# Editing a nanobody against a bacterial 8-oxo-dGTP diphosphatase

A tryptophan, set beside a proline in a surface loop, marked the site studied here on an 8-oxo-dGTP diphosphatase from Betaproteobacteria. The binder was a 112-residue nanobody (VHH). All structures and binding effects below were computed, and none was measured.

Target sequence (possibly one domain of the enzyme): MAIDVAAGVLLNRQGEVLLAQRPKGKVYEGWWEVPGGKFEAGETAHEALARELDEELGLRIDHSSAWCTREYHYPHGHVRLHFRRVWHWWGEPRSMESQAFAWVDPRKPREAGVWPLLPATEPLMTWLALPSLLNCADPRLDQIDWLEVQSADEAQSSDEAQALVEAQSAKHTKPIYLRRGDQYWDVLRLAGESYCSSSDGISSPGTR

Starting design: EVQLVESGGGLVQAGGSLRLSCVASGITIEDNSLAWYRQPPGNERDWVATIYRELGYYADSVKGRFTVSRDNAKNTLYLQMNSLEPEDTATYYCWDVQNKIWGQGTLVTVSS

The predicted pose of the binder on its target:
Amino acid sequence: MAIDVAAGVLLNRQGEVLLAQRPKGKVYEGWWEVPGGKFEAGETAHEALARELDEELGLRIDHSSAWCTREYHYPHGHVRLHFRRVWHWWGEPRSMESQAFAWVDPRKPREAGVWPLLPATEPLMTWLALPSLLNCADPRLDQIDWLEVQSADEAQSSDEAQALVEAQSAKHTKPIYLRRGDQYWDVLRLAGESYCSSSDGISSPGTR
Amino acid sequence: EVQLVESGGGLVQAGGSLRLSCVASGITIEDNSLAWYRQPPGNERDWVATIYRELGYYADSVKGRFTVSRDNAKNTLYLQMNSLEPEDTATYYCWDVQNKIWGQGTLVTVSS
Repeated sequence: MAIDVAAGVLLNRQGEVLLAQRPKGKVYEGWWEVPGGKFEAGETAHEALARELDEELGLRIDHSSAWCTREYHYPHGHVRLHFRRVWHWWGEPRSMESQAFAWVDPRKPREAGVWPLLPATEPLMTWLALPSLLNCADPRLDQIDWLEVQSADEAQSSDEAQALVEAQSAKHTKPIYLRRGDQYWDVLRLAGESYCSSSDGISSPGTR
Repeated sequence: EVQLVESGGGLVQAGGSLRLSCVASGITIEDNSLAWYRQPPGNERDWVATIYRELGYYADSVKGRFTVSRDNAKNTLYLQMNSLEPEDTATYYCWDVQNKIWGQGTLVTVSS
């Protein structure tokens, strides 16, 4: 039976992702991964992630967005990783469990000095480097899945489209874009990033 | 202030060996994750090896030929490079992830 693990993809305003080094005594000690941990009884993926971020890094989150789910077979067990993206949090990352961490530009991960990366983490760099919009001729379309919205629904609330994409994301092993004609949109990323569009000066947790 | 100072580079014939050193100050290397990177002429910086406590991890291109180690008493990181090939020609850098500090680099040239 697979062990369920919540994995947090924390993204700052520069588009960097937070990686943490696995501590001494763990399988793959010294390898780099996104922060997270095993579900406890009765937890959703969001609840597990929120608890683990507080415990490991001293960060508090109100929201996370489902991104994809992937399975890996390690020598010590079968793991199901629930990846969730986070653009907003309270606090500054602190090493609460004696682990190192670093902000990494996914377009240049080798320059960040975070090698070796766990196999489950390597494809995240490729996906995070994708733009929010892909046109139908883009060869990178093979790196994503998509859902199609009928053109008659174009006047519908963007909240409904986001809810549909998010509900499906946990069932897919690749990011899901929303297809509208010849264009493919990462609508959950656009929604998450736009949370910081307030002009009232309230600090977005993801930039602090 | 954290500083990393590399030394030991030079010109060597293919098949030869060199040992690079990286002396750290302002940190205790025992408590930190440190790595070696290299930048071949006209190319991007590329990962070579990482030491984490007693464990060394290596890029596929150097595995079996290079060994990373440290001497905690001297606060020094080492890279032992054996069976050198012309493709190993690069400027080698020591790197501290937590402080985001590169050393100045030491040039290694491997002649054919």

Residues are numbered sequentially along each chain, not by an antibody scheme, and every edit was to the binder.

In the starting model, the tryptophan and proline, target W115 and P116, lay against binder framework residue W47. The binder's CDR2 extended to target Q21–K24 and E29–W31, while its CDR3 met target W32, A100, A112 and G113. Binder D46 formed a salt bridge with target R110. Each round modified the best design so far, initially the starting design, and was judged against it.

## Round 1: T50I

As long as T50I was included, the binder was predicted to fall far short of the starting design. T50, in CDR2, had hydrogen-bonded to the backbone of target W115. Isoleucine keeps threonine's branched shape but replaces the hydroxyl with a larger hydrocarbon group, which may have left that backbone without a polar partner. The variant could not be placed reliably on the target and was dropped.

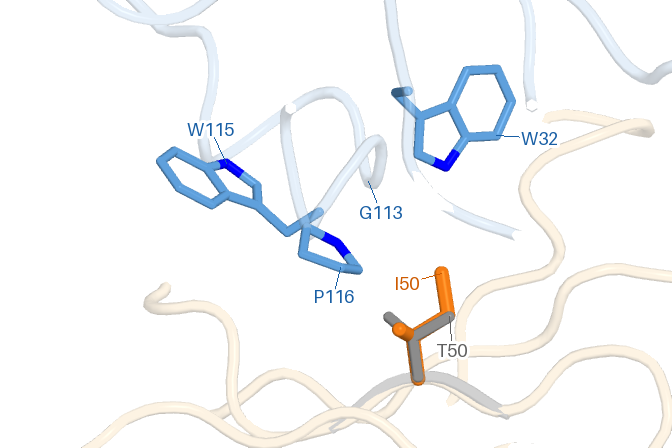
T50I overlaid on the earlier pose near target W32, G113, W115 and P116, with the old side chain gray, the new one orange and target residues blue. The close-ups each come from a single predicted structure, whose polar contacts are dashed; the discussion ignores those that don't recur across predictions.

## Round 2: T50Y/Y57I

The predicted affinity conferred by T50Y/Y57I trailed that of the starting design. Y57, also in CDR2, had hydrogen-bonded to the backbone of target E29 and rested against G30, W31 and P116. Isoleucine offers neither its ring nor its hydroxyl, while tyrosine at position 50 may have been too long to keep the bond to target W115. With no dependable model of the complex, neither edit could be singled out, and both were discarded.

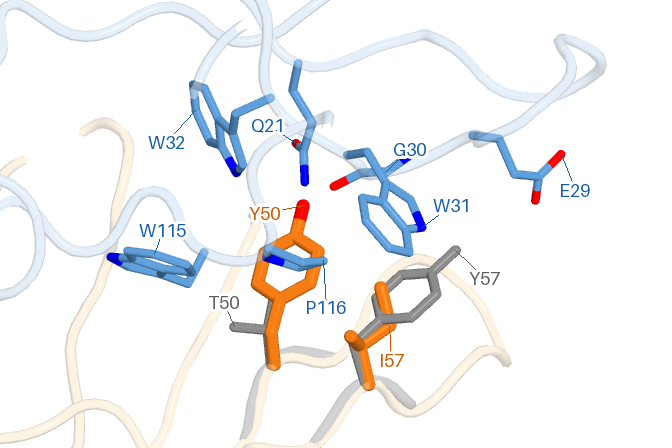
T50Y/Y57I overlaid on the earlier pose, with target E29, G30, W31, W115 and P116.

## Round 3: K100A

For binding to the target, K100A was predicted to be strongly detrimental. K100, in CDR3, had only grazed target W103, yet the variant's position on the target became uncertain. So slight a contact did not explain so large a loss. Lysine was retained.

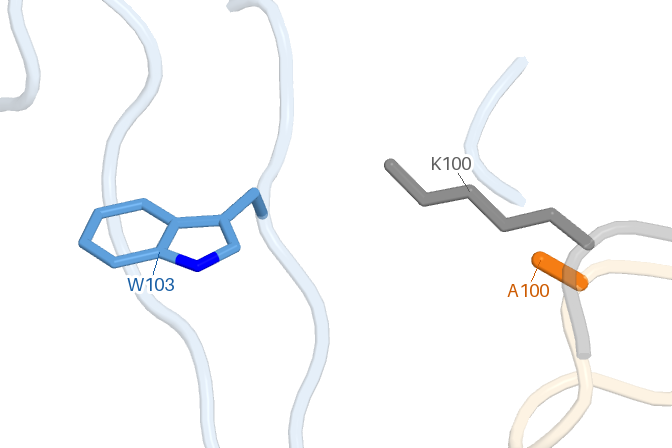
K100A overlaid on the earlier pose beside target W103.

## Round 4: S33L/K100V

In our computational screen, S33L/K100V was predicted to weaken binding greatly, and the pair was rejected. S33, in CDR1, had hydrogen-bonded to target Q21, which a leucine side chain cannot do. However, replacing binder K100 had already been costly by itself, so the loss could not be assigned to position 33. No trustworthy arrangement of the complex emerged.

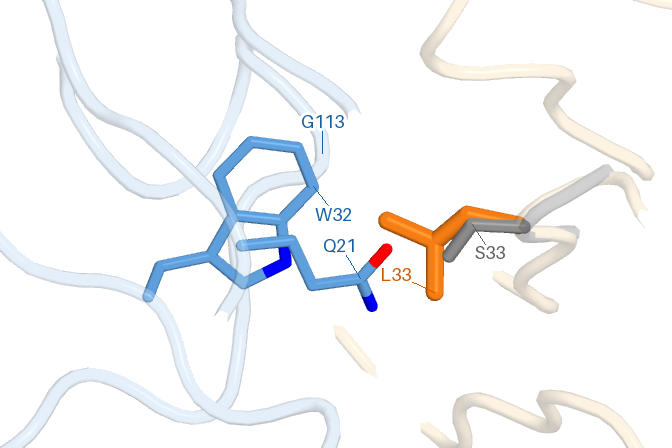
S33L overlaid on the earlier pose, with target Q21, W32 and G113.

## Round 5: Y52F/V97L

The Y52F/V97L form of the binder was predicted to grip the target more tightly, and it became the best design so far. In CDR2, F52 kept the ring contacts with target Q21, E29 and G30, but the hydrogen bonds that Y52 had made to the backbone of R22 and K24 were gone. In CDR3, V97 had touched target W32 and G113, whereas L97 touched only W32. The backbone hydrogen bond from binder framework residue Y37 also moved from target G113 to W115.

The longer leucine may have fitted the tryptophan's nonpolar surface better, although this round alone could not separate the edits.

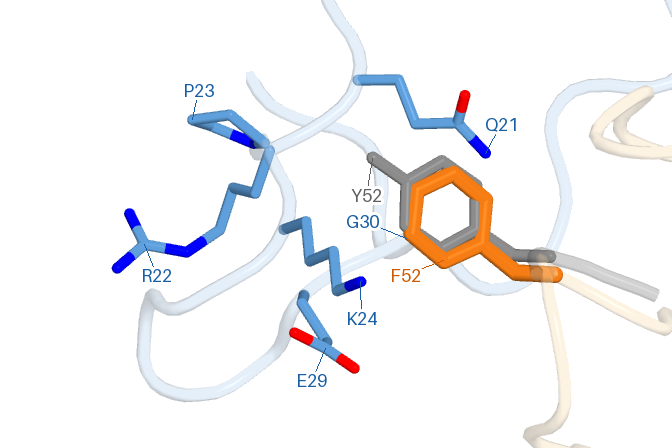
Y52F with target Q21, R22, K24, E29 and G30.

## Round 6: F52Y

F52Y was predicted to outperform the best design so far by a wide margin and was carried forward. The restored tyrosine lay against target Q21, E29 and G30, just as phenylalanine had. Its earlier backbone hydrogen bonds did not reappear, so the contacts did not account for the gain, though a hydroxyl may suit these polar surroundings.

The binder now differed from the start only by V97L. This pointed to leucine as the source of the predicted gain in round 5, achieved despite the phenylalanine.

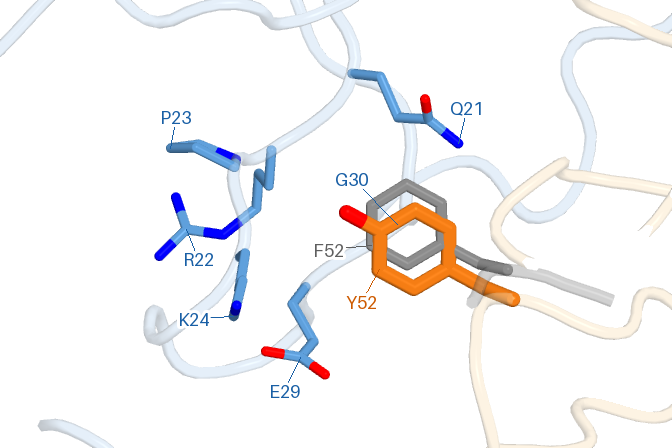
F52Y with target Q21, R22, K24, E29 and G30.

## Round 7: T50N/Y57E

With T50N/Y57E included, the binder was predicted to bind far less well than the best design so far, and it adopted a different pose. T50 had bonded to the backbone of target W115 and by now also touched P116, while N50 merely rested against W115. E57 gave up the tyrosine's contacts with target E29, W31 and P116, instead forming a salt bridge with R110 and lying against W115, to which it hydrogen-bonded.

These new interactions apparently did not compensate for the original fit, and the pair was not kept.

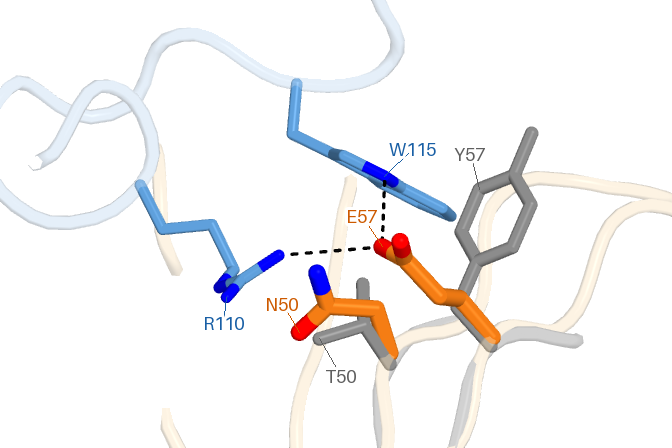
T50N/Y57E with target R110 and W115, the earlier binder overlaid on the new pose.

## Round 8: Y52W/L55P

The computed affinity conferred by Y52W/L55P lay far below that of the best design so far. Y52 and its CDR2 neighbor L55 had both contacted target E29. Tryptophan may have been too broad for the space by target Q21 and G30, and proline may have distorted the binder's loop by restricting its backbone. The docking was too uncertain to distinguish these possibilities, and both edits were dropped.

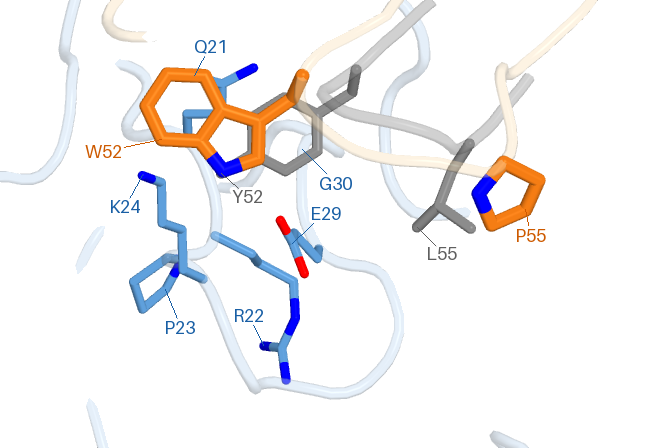
Y52W/L55P with target Q21, K24, E29 and G30.

## Round 9: W95F

W95F was predicted to be highly detrimental to binding. W95, in CDR3, had covered target A112 and G113 and hydrogen-bonded to the G113 backbone. Such small residues leave the main chain accessible, which suits a broad ring carrying an NH donor. Phenylalanine is smaller and lacks that donor, and either difference may have mattered. The variant found no well-defined binding mode, so tryptophan stayed.

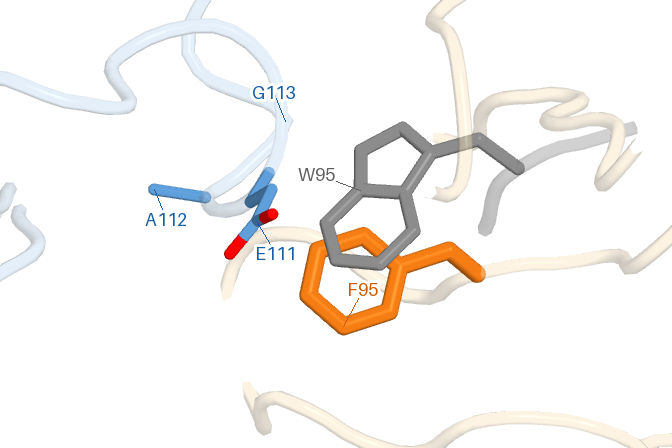
W95F with target E111, A112 and G113.

## Round 10: Y52R

In the screen, Y52R was predicted to weaken binding sharply and was rejected. Arginine might in principle have paired with target E29, but no credible complex supported this. It replaced the ring lying against target Q21, E29 and G30 with a flexible, positive side chain near R22 and K24. Together with the earlier variants, this suggested that the position favored a tyrosine-sized ring with an uncharged polar tip.

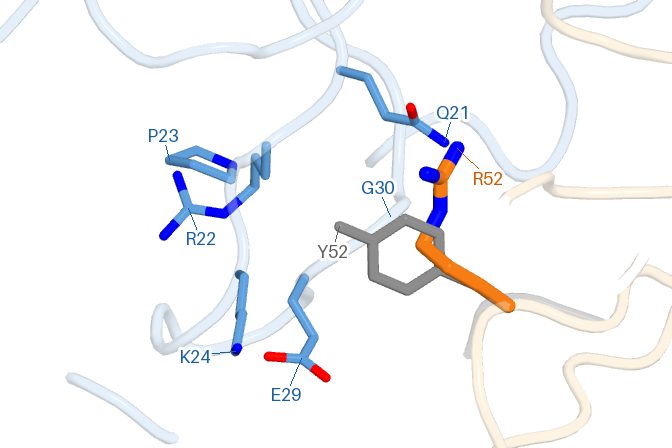
Y52R overlaid on the earlier pose, with target Q21, R22, K24, E29 and G30.

## Round 11: R53K/Y57F

The R53K/Y57F form was predicted to hold the target far less tightly, although both edits were conservative. R53, in CDR2, had lain against target K24 despite their like charges, and lysine would not relieve that repulsion. Phenylalanine kept the ring at position 57 but removed the hydroxyl that probably bonded to the backbone of target E29. That loss was a plausible cause, but it was not isolated, and the variant could not be docked with confidence. Neither edit was adopted.

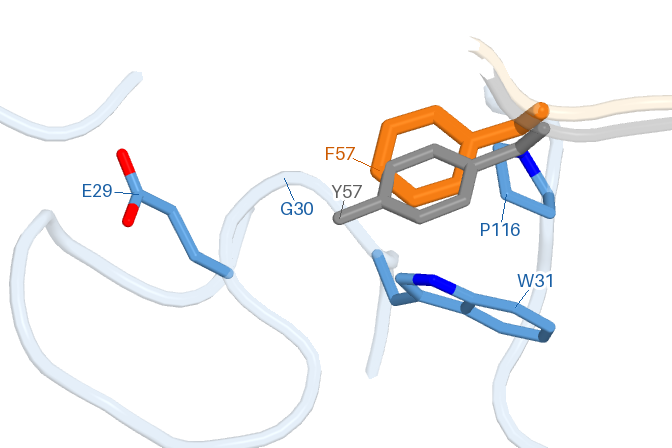
Y57F with target E29, G30, W31 and P116.

## Round 12: L55I/L97W

The pair L55I/L97W ranked far below the best design so far in predicted binding and was set aside. L55 had touched target E29, and L97 had leaned on target W32. Isoleucine branches closer to the backbone than leucine, while tryptophan adds considerable bulk. Either could have spoiled the fit, and the modelled complex was too uncertain to show which.

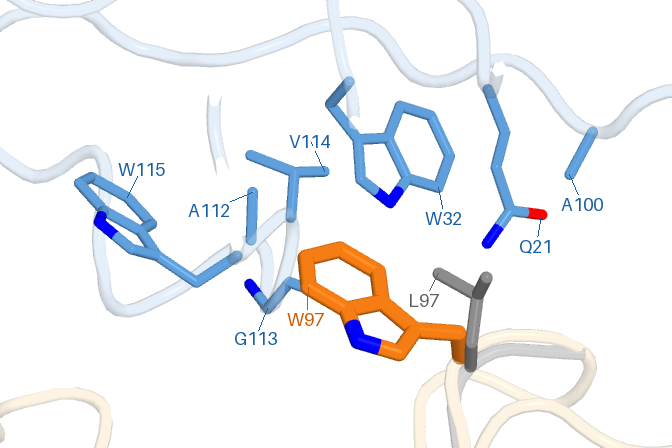
L97W overlaid on the earlier pose, with target Q21, W32, A100 and G113.

## Round 13: T50L/R53D

As long as T50L/R53D was present, the binder was expected to fall well behind the best design so far. Aspartate at position 53 could have turned repulsion from target K24 into attraction, but leucine at position 50 removed the hydroxyl facing the W115 backbone. No reliable placement was obtained, so any benefit of the charge reversal remained unknown. The pair was discarded.

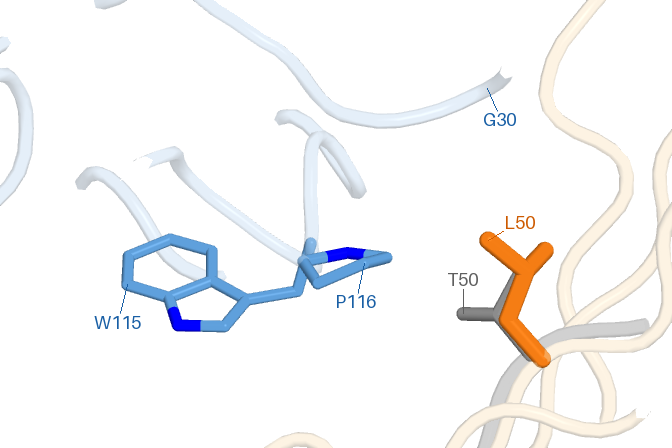
T50L overlaid on the earlier pose, with target G30, W115 and P116.

## Round 14: T50S

The affinity predicted for T50S trailed that of the best design so far by a large margin, and the binding mode was unresolved. Serine keeps a hydroxyl that could bond to the backbone of target W115, but lacks threonine's methyl group. That methyl may have supplied the contact with target P116 or held the hydroxyl in position. A hydroxyl alone therefore seemed insufficient, and threonine was retained.

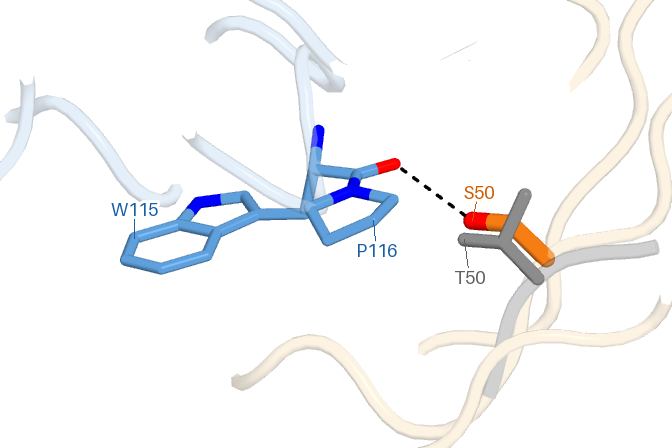
T50S with target W115 and P116.

## Round 15: T50L

On its own, T50L was predicted to be strongly detrimental to binding and was not kept. Leucine offers nonpolar surface for target P116 but no side-chain hydrogen bond for W115, and the variant had no dependable pose. This edit was thus enough to produce a loss like that in round 13, leaving the effect of R53D open.

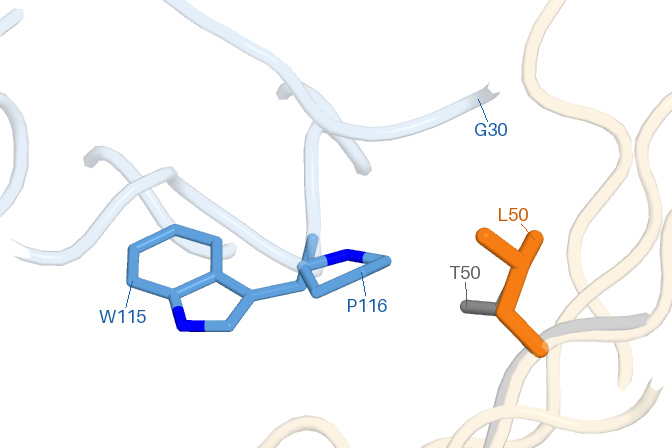
T50L overlaid on the earlier pose, with target G30, W115 and P116.

## Round 16: Y57D/L97V

In the screen, Y57D/L97V was predicted to weaken binding substantially and was rejected. Aspartate removed the ring that had met target W31 and P116, and probably brought a negative charge near E29. Valine undid the favorable leucine beside target W32. Both edits may have contributed, but without a reliable model their shares were unclear.

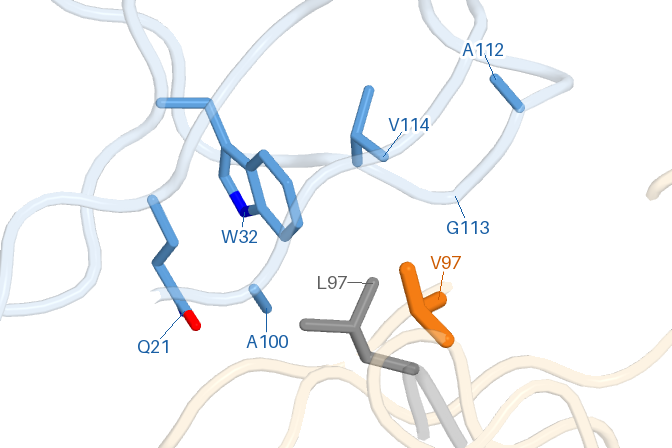
L97V with target Q21, W32, A100 and G113.

## The overall best design

The best design came from round 6 and differed from the start only by V97L. It was predicted to bind far better than the starting design, and its interface was modelled with confidence.

Final design: EVQLVESGGGLVQAGGSLRLSCVASGITIEDNSLAWYRQPPGNERDWVATIYRELGYYADSVKGRFTVSRDNAKNTLYLQMNSLEPEDTATYYCWDLQNKIWGQGTLVTVSS

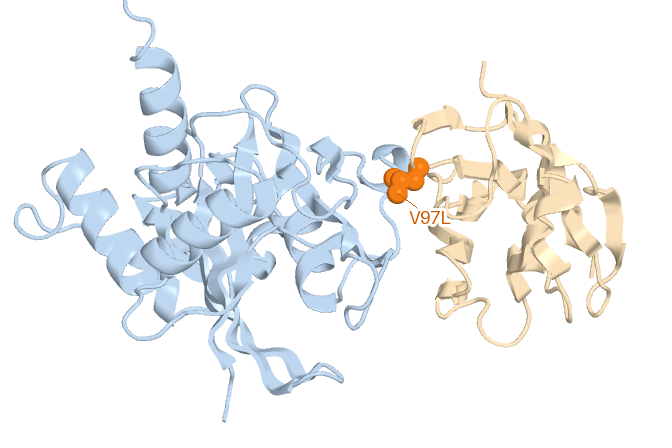
The final complex, with the target pale blue, the binder pale orange and the changed side chain, V97L, as orange spheres.

## What the predictions favor at this site

Along target A112–P116, the predictions favored side chains that combine close packing with hydrogen bonds to the main chain. Binder position 50 needed threonine, apparently for both its hydroxyl and its compact, branched shape. Position 95 preferred tryptophan to phenylalanine. The framework supported these contacts without being edited: binder Y37 bonded to the backbone of target V114 and W115, W47 covered W115 and P116, and R45 and D46 formed salt bridges with E111 and R110, respectively.

Against target Q21 and E29–W31, the predictions favored tyrosines at binder positions 52 and 57. The evidence was firmer at 52, since 57 was changed only in pairs. Beside target W32, they favored a medium-sized aliphatic side chain, with leucine preferred to valine at position 97. Binder K100 was also worth keeping, for reasons its contacts did not reveal.

The predictions argued against shrinking or enlarging T50, replacing Y52 with phenylalanine or arginine, and removing the indole of W95. Edits at binder positions 33, 53 and 55 appeared only in unfavorable pairs, so their individual preferences remained unsettled.